Q: The target is a YceI-like lipid/polyisoprenoid-binding domain from Sporocytophaga: MKTESKRQTNISEERDTLWIIDQDHTTIRFFAKHLIISKISGIFKSFEGKVKSVGNDFSTAEIEFKAEVKSLDTGKKERDTHLLSEDFFKASKYPHIHFISTSIRRINSKEFEVEGDITIKDVKKSILMNVHLGGITIDPSGQERAGFSMSAWVNRFDFGLNWNNVMDTGGAIVGEKIDIECDVEIVKRN

The starting binder is a nanobody: DVQLQESGGGSVQAGGSLTLSCTASGLNSRQSNDGWYRQAPGKERELIATIRDKNRAYYKDSVQGRFIITRDNTGDNTKSTVTLQMNRLKPEDTAVYYCNTRDQGENDDTWGQGTRVTVSS

Backbone model:
Amino acid sequence: MKTESKRQTNISEERDTLWIIDQDHTTIRFFAKHLIISKISGIFKSFEGKVKSVGNDFSTAEIEFKAEVKSLDTGKKERDTHLLSEDFFKASKYPHIHFISTSIRRINSKEFEVEGDITIKDVKKSILMNVHLGGITIDPSGQERAGFSMSAWVNRFDFGLNWNNVMDTGGAIVGEKIDIECDVEIVKRN
Amino acid sequence: DVQLQESGGGSVQAGGSLTLSCTASGLNSRQSNDGWYRQAPGKERELIATIRDKNRAYYKDSVQGRFIITRDNTGDNTKSTVTLQMNRLKPEDTAVYYCNTRDQGENDDTWGQGTRVTVSS
């Protein structure tokens, strides 16, 4: 309808498209096996993220993400307190988990492999995420929005998350593999 | 250490079928993205099919509907076999085919040595 914004030449459609993660419509989940027979799951409630791309071509994306470690929630207060302690995350010393993308490969129109460095505590490691683009749409407020689902895993011992069966009060050996599954929405900034 | 062995290449007439096989050994119950790439003469290597967590398969548009990737993790979880069934082959499918495994958690790549496929008119 309106055709203004001539002064605002900050965005070339070919270059500098910026997207911001929508915390209200994004879920960052993690899972660990318990005694091999079941899963312990949790989320991070507080995080920030941005994506820079050439228009809507997410194969060109550069991704930066940060989660607040103390926002973790596994549904049990005692477990959450333990995870934040010196035995695990040492959240007071290492308050954030970071991810920065390093390479993106398009598999097809909706499937991507995203390589990047994840930093947990004082350790940075390269991981590979499988990412599915669910779609791009205009939301009710007129903002362009993209939805993704993604999965990855890490070995917790690689990051010094060494807490083990030495009397886990759940009575349980927690597996080394931590599955990460996220549902993410990002909103284009104008 | 993960090791890959490919088999099943050869020559076939257009319209025919071939089945490629890739056996991975040295797996440690890791989750990996396994795939098949091909490189035609004078062309760059391209990903044509991949199979991921929960055996979900994805294909490049040029082979969708003709090629089928499957994976069988037999027995002890230290081996897997990834199969590419290639149907309705065309001369354009002539290439060296490589299997690849990418560990998600370690972000490690391992490649096979390649197997040649020739499709004649």

Where do they meet?

A: Mainly along the target's strands, where charged R105, E111, E113 and E115 lie near hydrophobic I107, L128 and W153 and polar N130. All three binder CDRs take part, along with framework Y37 and L47. Numbering is sequential along each chain rather than following an antibody scheme. Every structure and binding effect here is predicted, and no binder has been made or tested.

Q: The starting design is the first incumbent. How does T50F/Q104Y alter recognition of the target?

A: Predicted recognition worsens. In the incumbent, CDR3's Q104 hydrogen-bonds to the backbone of target L128 and rests against W153, while CDR2's T50 grazes target I107 and E113. The aromatic rings may be too bulky, but the variant has no reliable pose to confirm that.

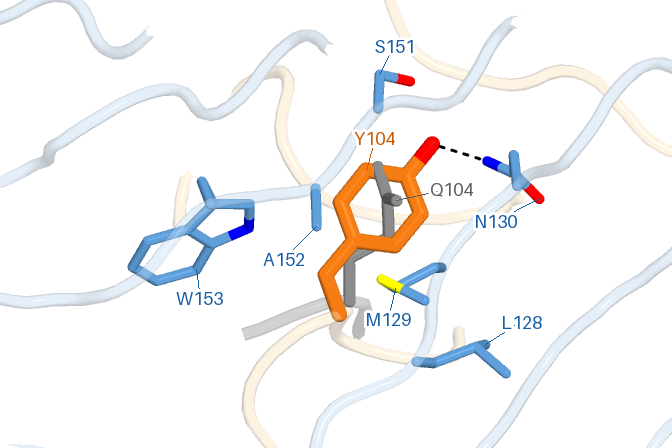
Q104Y near target L128, N130 and W153, with the old side chain gray, the new one orange and target residues blue. Each close-up shows one of several predicted models, with close polar atoms joined by dashes; only those that persist from model to model count as bonds in the text.

Q: Which direction does affinity move with Q31L/N33R/E106I?

A: Downward, by prediction. Binder Q31 hydrogen-bonds to target K177, binder N33 to target E113 and N130, and binder E106 forms a salt bridge with target K125. Leucine and isoleucine cannot replace such polar bonds. The variant's placement is uncertain, so no single edit can be blamed.

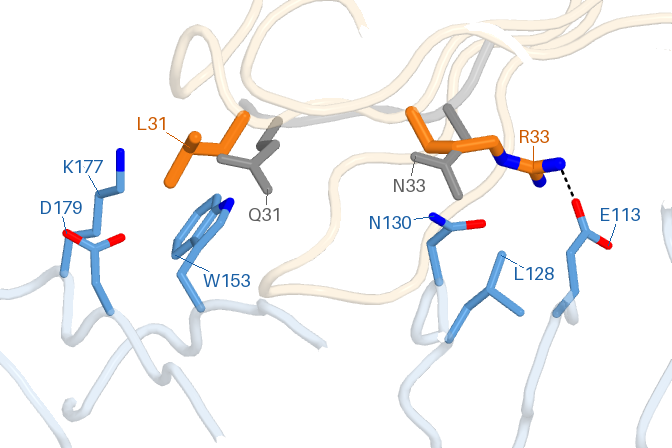
N33R and Q31L with target E113, N130, W153 and K177.

Q: Does R102Y/N107Q do anything to binding?

A: Yes, it is predicted to weaken it. In CDR3, R102 pairs with target E113 and E115, and N107 hydrogen-bonds to target E115 and S126. Tyrosine removes a positive charge facing acids, a plausible cost, though the new contacts cannot be modelled with confidence.

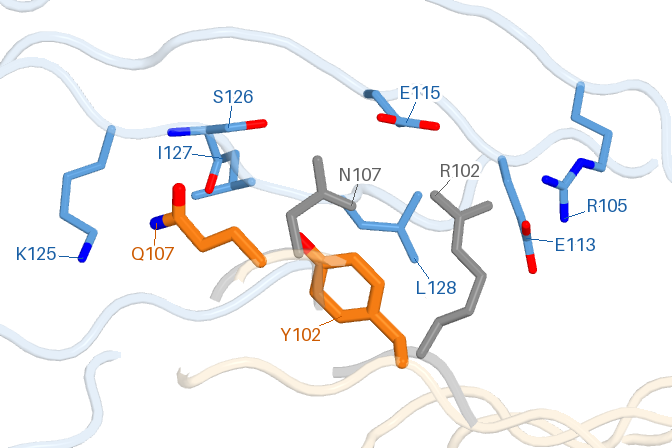
N107Q and R102Y laid onto the earlier design's pose, with target E113, E115 and S126.

Q: Summarise the binding consequence of D53E/G105D.

A: Reduced binding is expected. Binder D53 only brushes target N130 and S151, and binder G105 brushes target S126, I127 and W153. Losing glycine's flexibility could strain CDR3, but without a dependable pose the cause stays open.

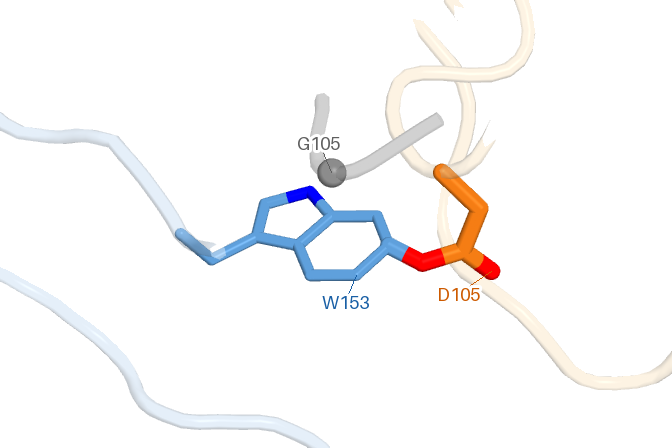
G105D beside target W153.

Q: Would R30K/N33D outcompete the incumbent?

A: No, it is predicted to lose. Binder R30 has no lasting contact, whereas binder N33 hydrogen-bonds to target E113 and N130. Aspartate would put a negative charge beside E113, so repulsion is a reasonable guess, although the variant's position is unresolved.

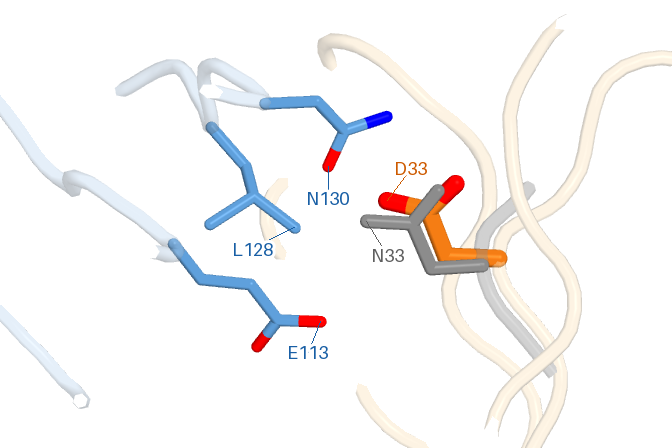
N33D laid onto the earlier design's pose, with target E113, L128 and N130.

Q: How does D53W/Y58V change recognition?

A: Predicted recognition improves greatly, and this variant becomes the incumbent. Where binder D53 made glancing contact, tryptophan lies against target N130, S151, A152 and W153. Binder V58 keeps the tyrosine's contact with target E111 and adds I107. Burying more nonpolar surface probably helps, though the edits share the credit. Nearby, binder R56 gains a salt bridge to target E111, while binder R52 loses its bridge to target E113.

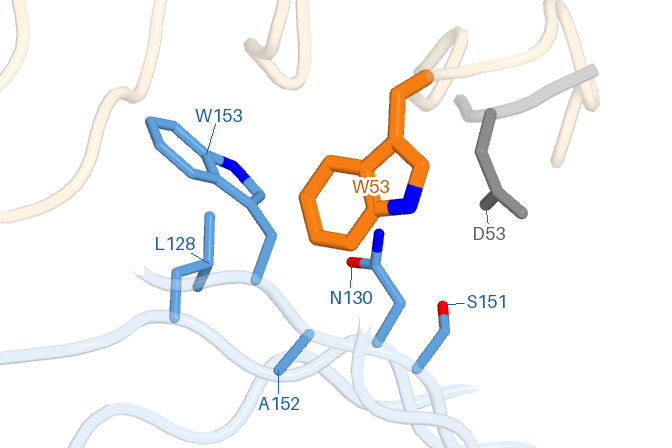
D53W with target N130, S151, A152 and W153.

Q: Which way does affinity go with R56F/G105D?

A: Downward, in the prediction. Phenylalanine at binder position 56 gives up the salt bridge to target E111 and hardly reaches it. Binder G105 has a backbone hydrogen bond with target S126; aspartate loses it, touching target W153 but sitting near the like-charged D158. Both edits appear to worsen the charge match.

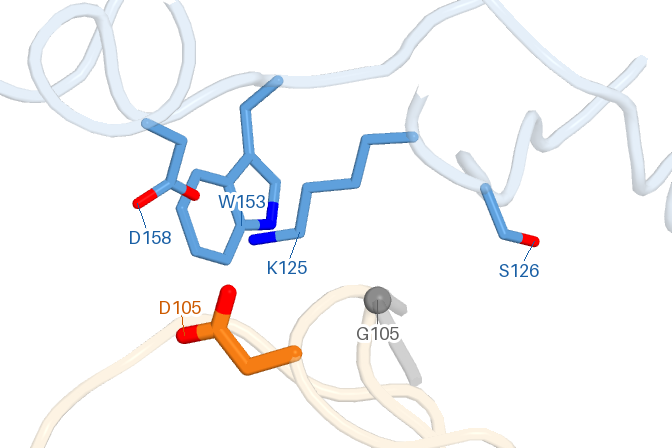
G105D with target S126, W153 and D158.

Q: Does R102G/D109F affect binding at all?

A: Yes, it weakens predicted binding sharply. Binder R102 forms salt bridges with target E113 and E115 and leans on L128, while binder D109 pairs with target R105. Neither replacement is charged, which probably explains the loss, though no trustworthy pose emerges.

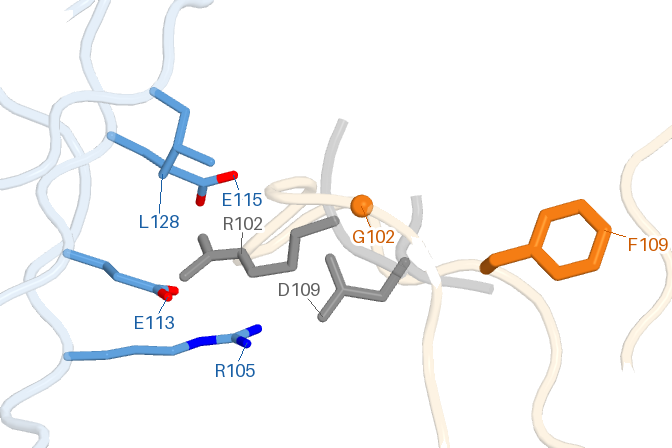
R102G and D109F laid onto the earlier design's pose, with target R105, E113, E115 and L128.

Q: What is the binding consequence of S29I/Q31L?

A: Reduced binding, as modelled. In CDR1, isoleucine loses S29's faint contact with target W153. Binder L31 still rests on target W153 and K177 but cannot make glutamine's hydrogen bond to the lysine. The extra hydrophobicity seems to buy nothing.

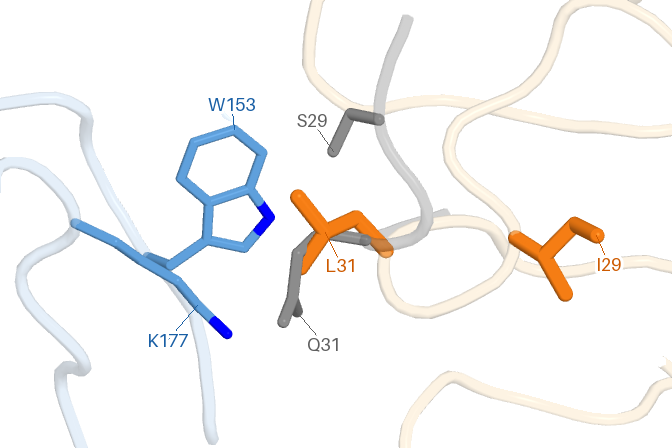
Q31L and S29I with target W153 and K177.

Q: Would R56W/Y59D outcompete the incumbent?

A: No, it is predicted to lose by a wide margin. Binder W56 abandons the salt bridge to target E111 and finds no stable contact instead. Binder position 59 keeps its backbone hydrogen bond to target N108. The lost bridge is the visible cost, although replacing tyrosine with an acid may also unsettle the binder.

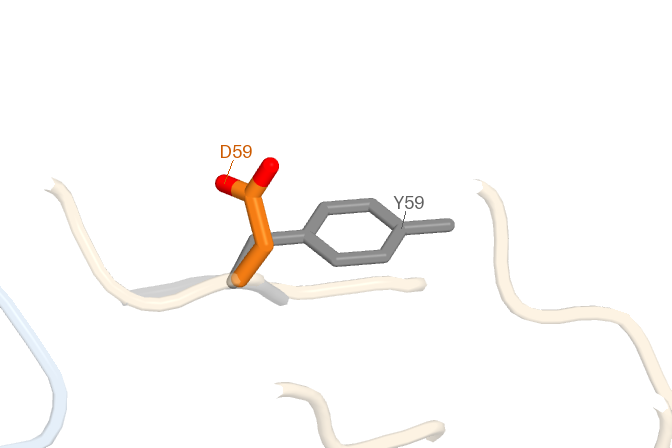
Y59D, with no target residue close enough to be drawn.

Q: How does S29R/N33Q alter recognition?

A: Recognition is predicted to worsen. Binder R29 makes no lasting contact. Binder Q33 keeps asparagine's hydrogen bonds to target E113 and N130 but loses contact with L128. Binder W53 also eases away from target N130, and binder R102 fits less closely against target R105 and E115, suggesting a looser interface.

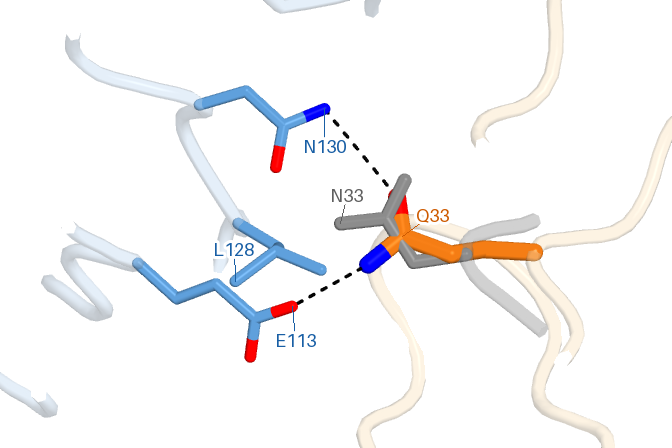
N33Q with target E113, L128 and N130.

Q: Where does affinity move with N33R/R52Y/K54N?

A: Steeply upward, by prediction, making this the incumbent. Binder R33 trades asparagine's hydrogen bonds for a salt bridge to target E113, despite nearby target R105. Binder Y52 gives up arginine's bridge to target E111, but hydrogen-bonds to E113 and covers L128 and N130. Binder N54 sheds both lysine's bridge to target E181 and its likely repulsion from target K39. Elsewhere, binder R30 pairs with target D158 and binder R56 bonds to target N130, while binder Q31 loses packing.

N33R also appears in an earlier losing variant, so its value may depend on its neighbours: here, one arginine arrives as another leaves.

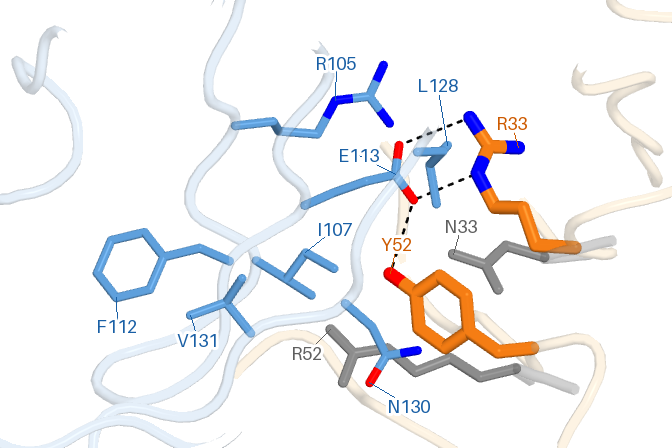
R52Y and N33R with target R105, E113, L128 and N130.

Q: Does S29T/Y52M do anything to binding?

A: Yes, modelled binding weakens. Binder M52 retains contact with target N130 but loses tyrosine's hydrogen bond to E113 and its contact with L128. Binder T29 has no steady partner. Binder Q31 regains target W153 and K177 while binder R30 lets go of target D158, an exchange that apparently fails to compensate.

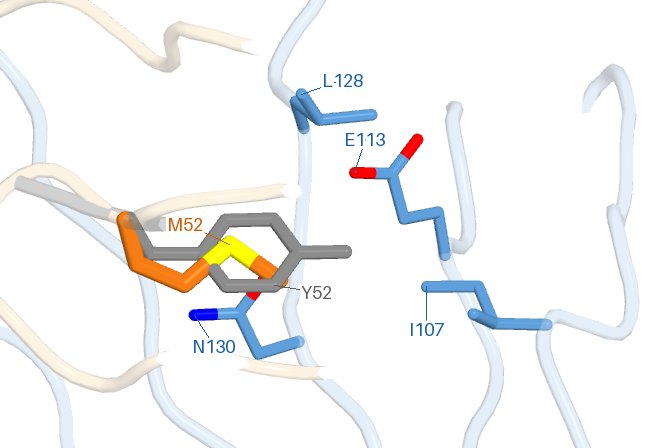
Y52M with target E113, L128 and N130.

Q: Summarise the effect of S29Y/Y59W/R102L on binding.

A: Reduced binding is predicted. Binder L102 touches target L128 but forfeits arginine's salt bridge to E115, the likeliest cost. Neither new ring adds a contact: binder Y29 has no consistent partner, and binder W59 simply keeps the backbone bond to target N108.

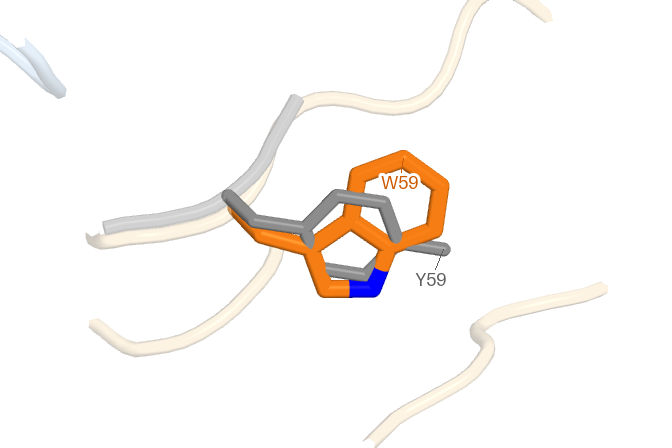
Y59W, with no target residue near enough to be drawn.

Q: Would T50D/Y52I outcompete the incumbent?

A: No, it is expected to fall far behind. Binder I52 keeps target N130 but loses the tyrosine's hold on E113 and L128. Binder D50 replaces a lightly touching threonine with an acid near target E113, so that glutamate loses a hydrogen bond and probably gains a repulsion. Binder R56 also loses its bond to target N130.

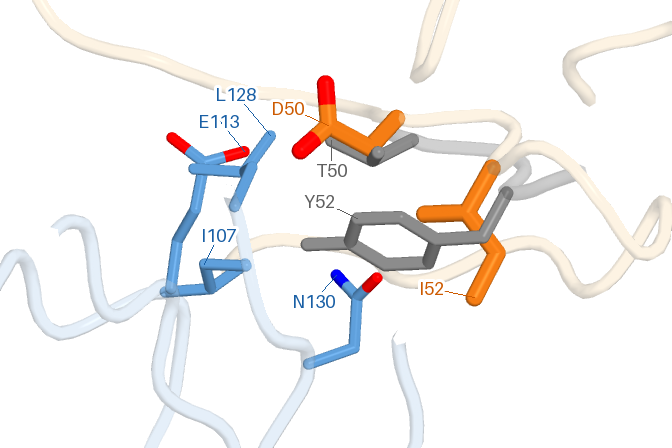
Y52I and T50D with target I107, E113, L128 and N130.

Q: How does R30V/S32N/Y59F alter recognition?

A: Predicted recognition is about unchanged, so the incumbent stays. Binder V30 drops the salt bridge to target D158, binder N32 loses serine's slight contacts with target L128 and W153, and binder F59 preserves the backbone bond to target N108. The bridge may be dispensable, or offset by new packing, such as binder Q31 against target K177.

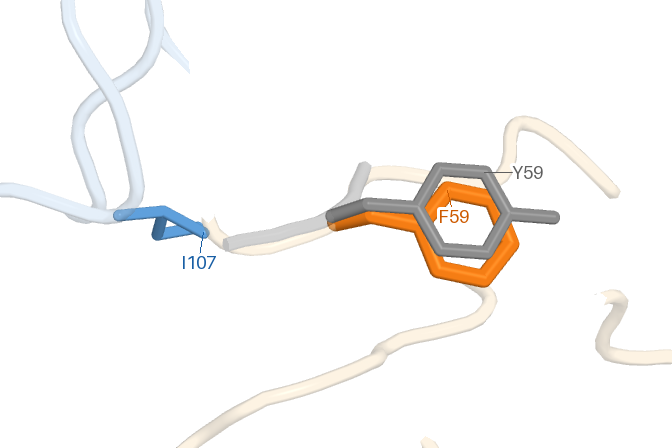
Y59F near target I107.

Q: Which direction does affinity move with R56K/N107P?

A: Upward, as predicted, and the variant becomes the incumbent. Binder K56 preserves arginine's salt bridge to target E111 and hydrogen bond to N130, and adds packing against N130. Binder P107 loses asparagine's bond to target S126 and makes no stable contact. Proline might stiffen CDR3, but the contacts alone don't clearly explain the gain.

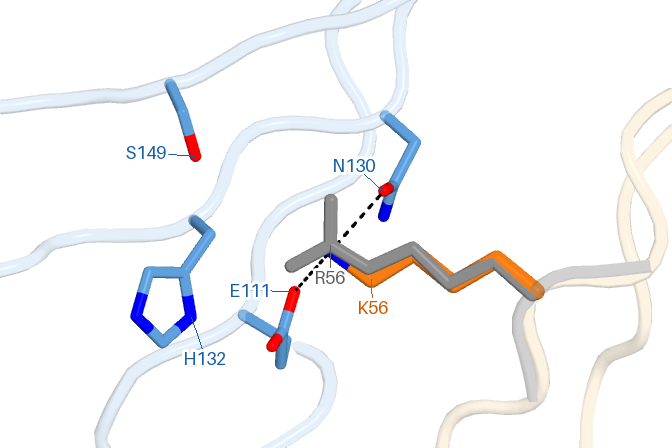
R56K with target E111, N130, H132 and S149.

Q: Which design is best overall?

A: The one carrying N33R/R52Y/D53W/K54N/R56K/Y58V/N107P. It has a confidently modelled interface and is predicted to bind far better than the start.

Its sequence is: DVQLQESGGGSVQAGGSLTLSCTASGLNSRQSRDGWYRQAPGKERELIATIYWNNKAVYKDSVQGRFIITRDNTGDNTKSTVTLQMNRLKPEDTAVYYCNTRDQGEPDDTWGQGTRVTVSS

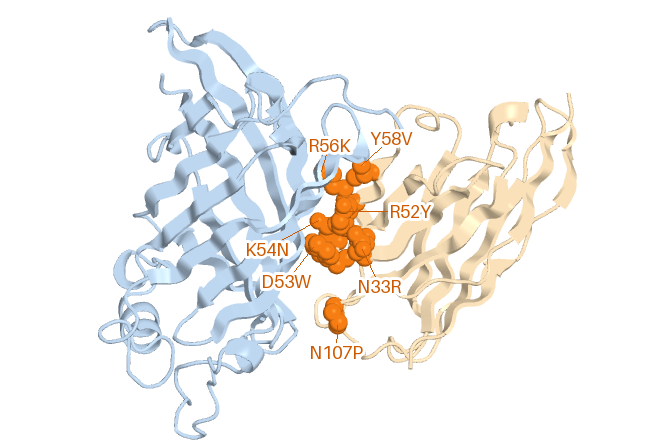
The whole final complex, with the target pale blue, the binder pale orange and the side chains that differ from the start as orange spheres.

Q: What does this target want from a binder?

A: The predictions favor positive side chains facing its glutamates: binder K56 at target E111, R33 at E113 and R102 at E115. They also favor well-placed rings, with binder Y52 hydrogen-bonding to target E113 while lying against N130, and binder W53 covering target L128, A152 and W153.

Around that core, binder V58 and L47 offer hydrophobic surfaces to target I107. Polar support comes from binder Y37 bonding to target R105, binder N54 to target S151, and binder Q104 to the backbone of target L128 and W153. Binder position 59 bonds through its backbone and tolerates phenylalanine.

The predictions argue against acids at binder positions 33, 50 and 105, against removing the positive charge at 56 or 102, and against aliphatic replacements at 31 or 52. Larger side chains at 29 find nothing to hold. Since every variant combines edits, each preference for a single position remains an inference.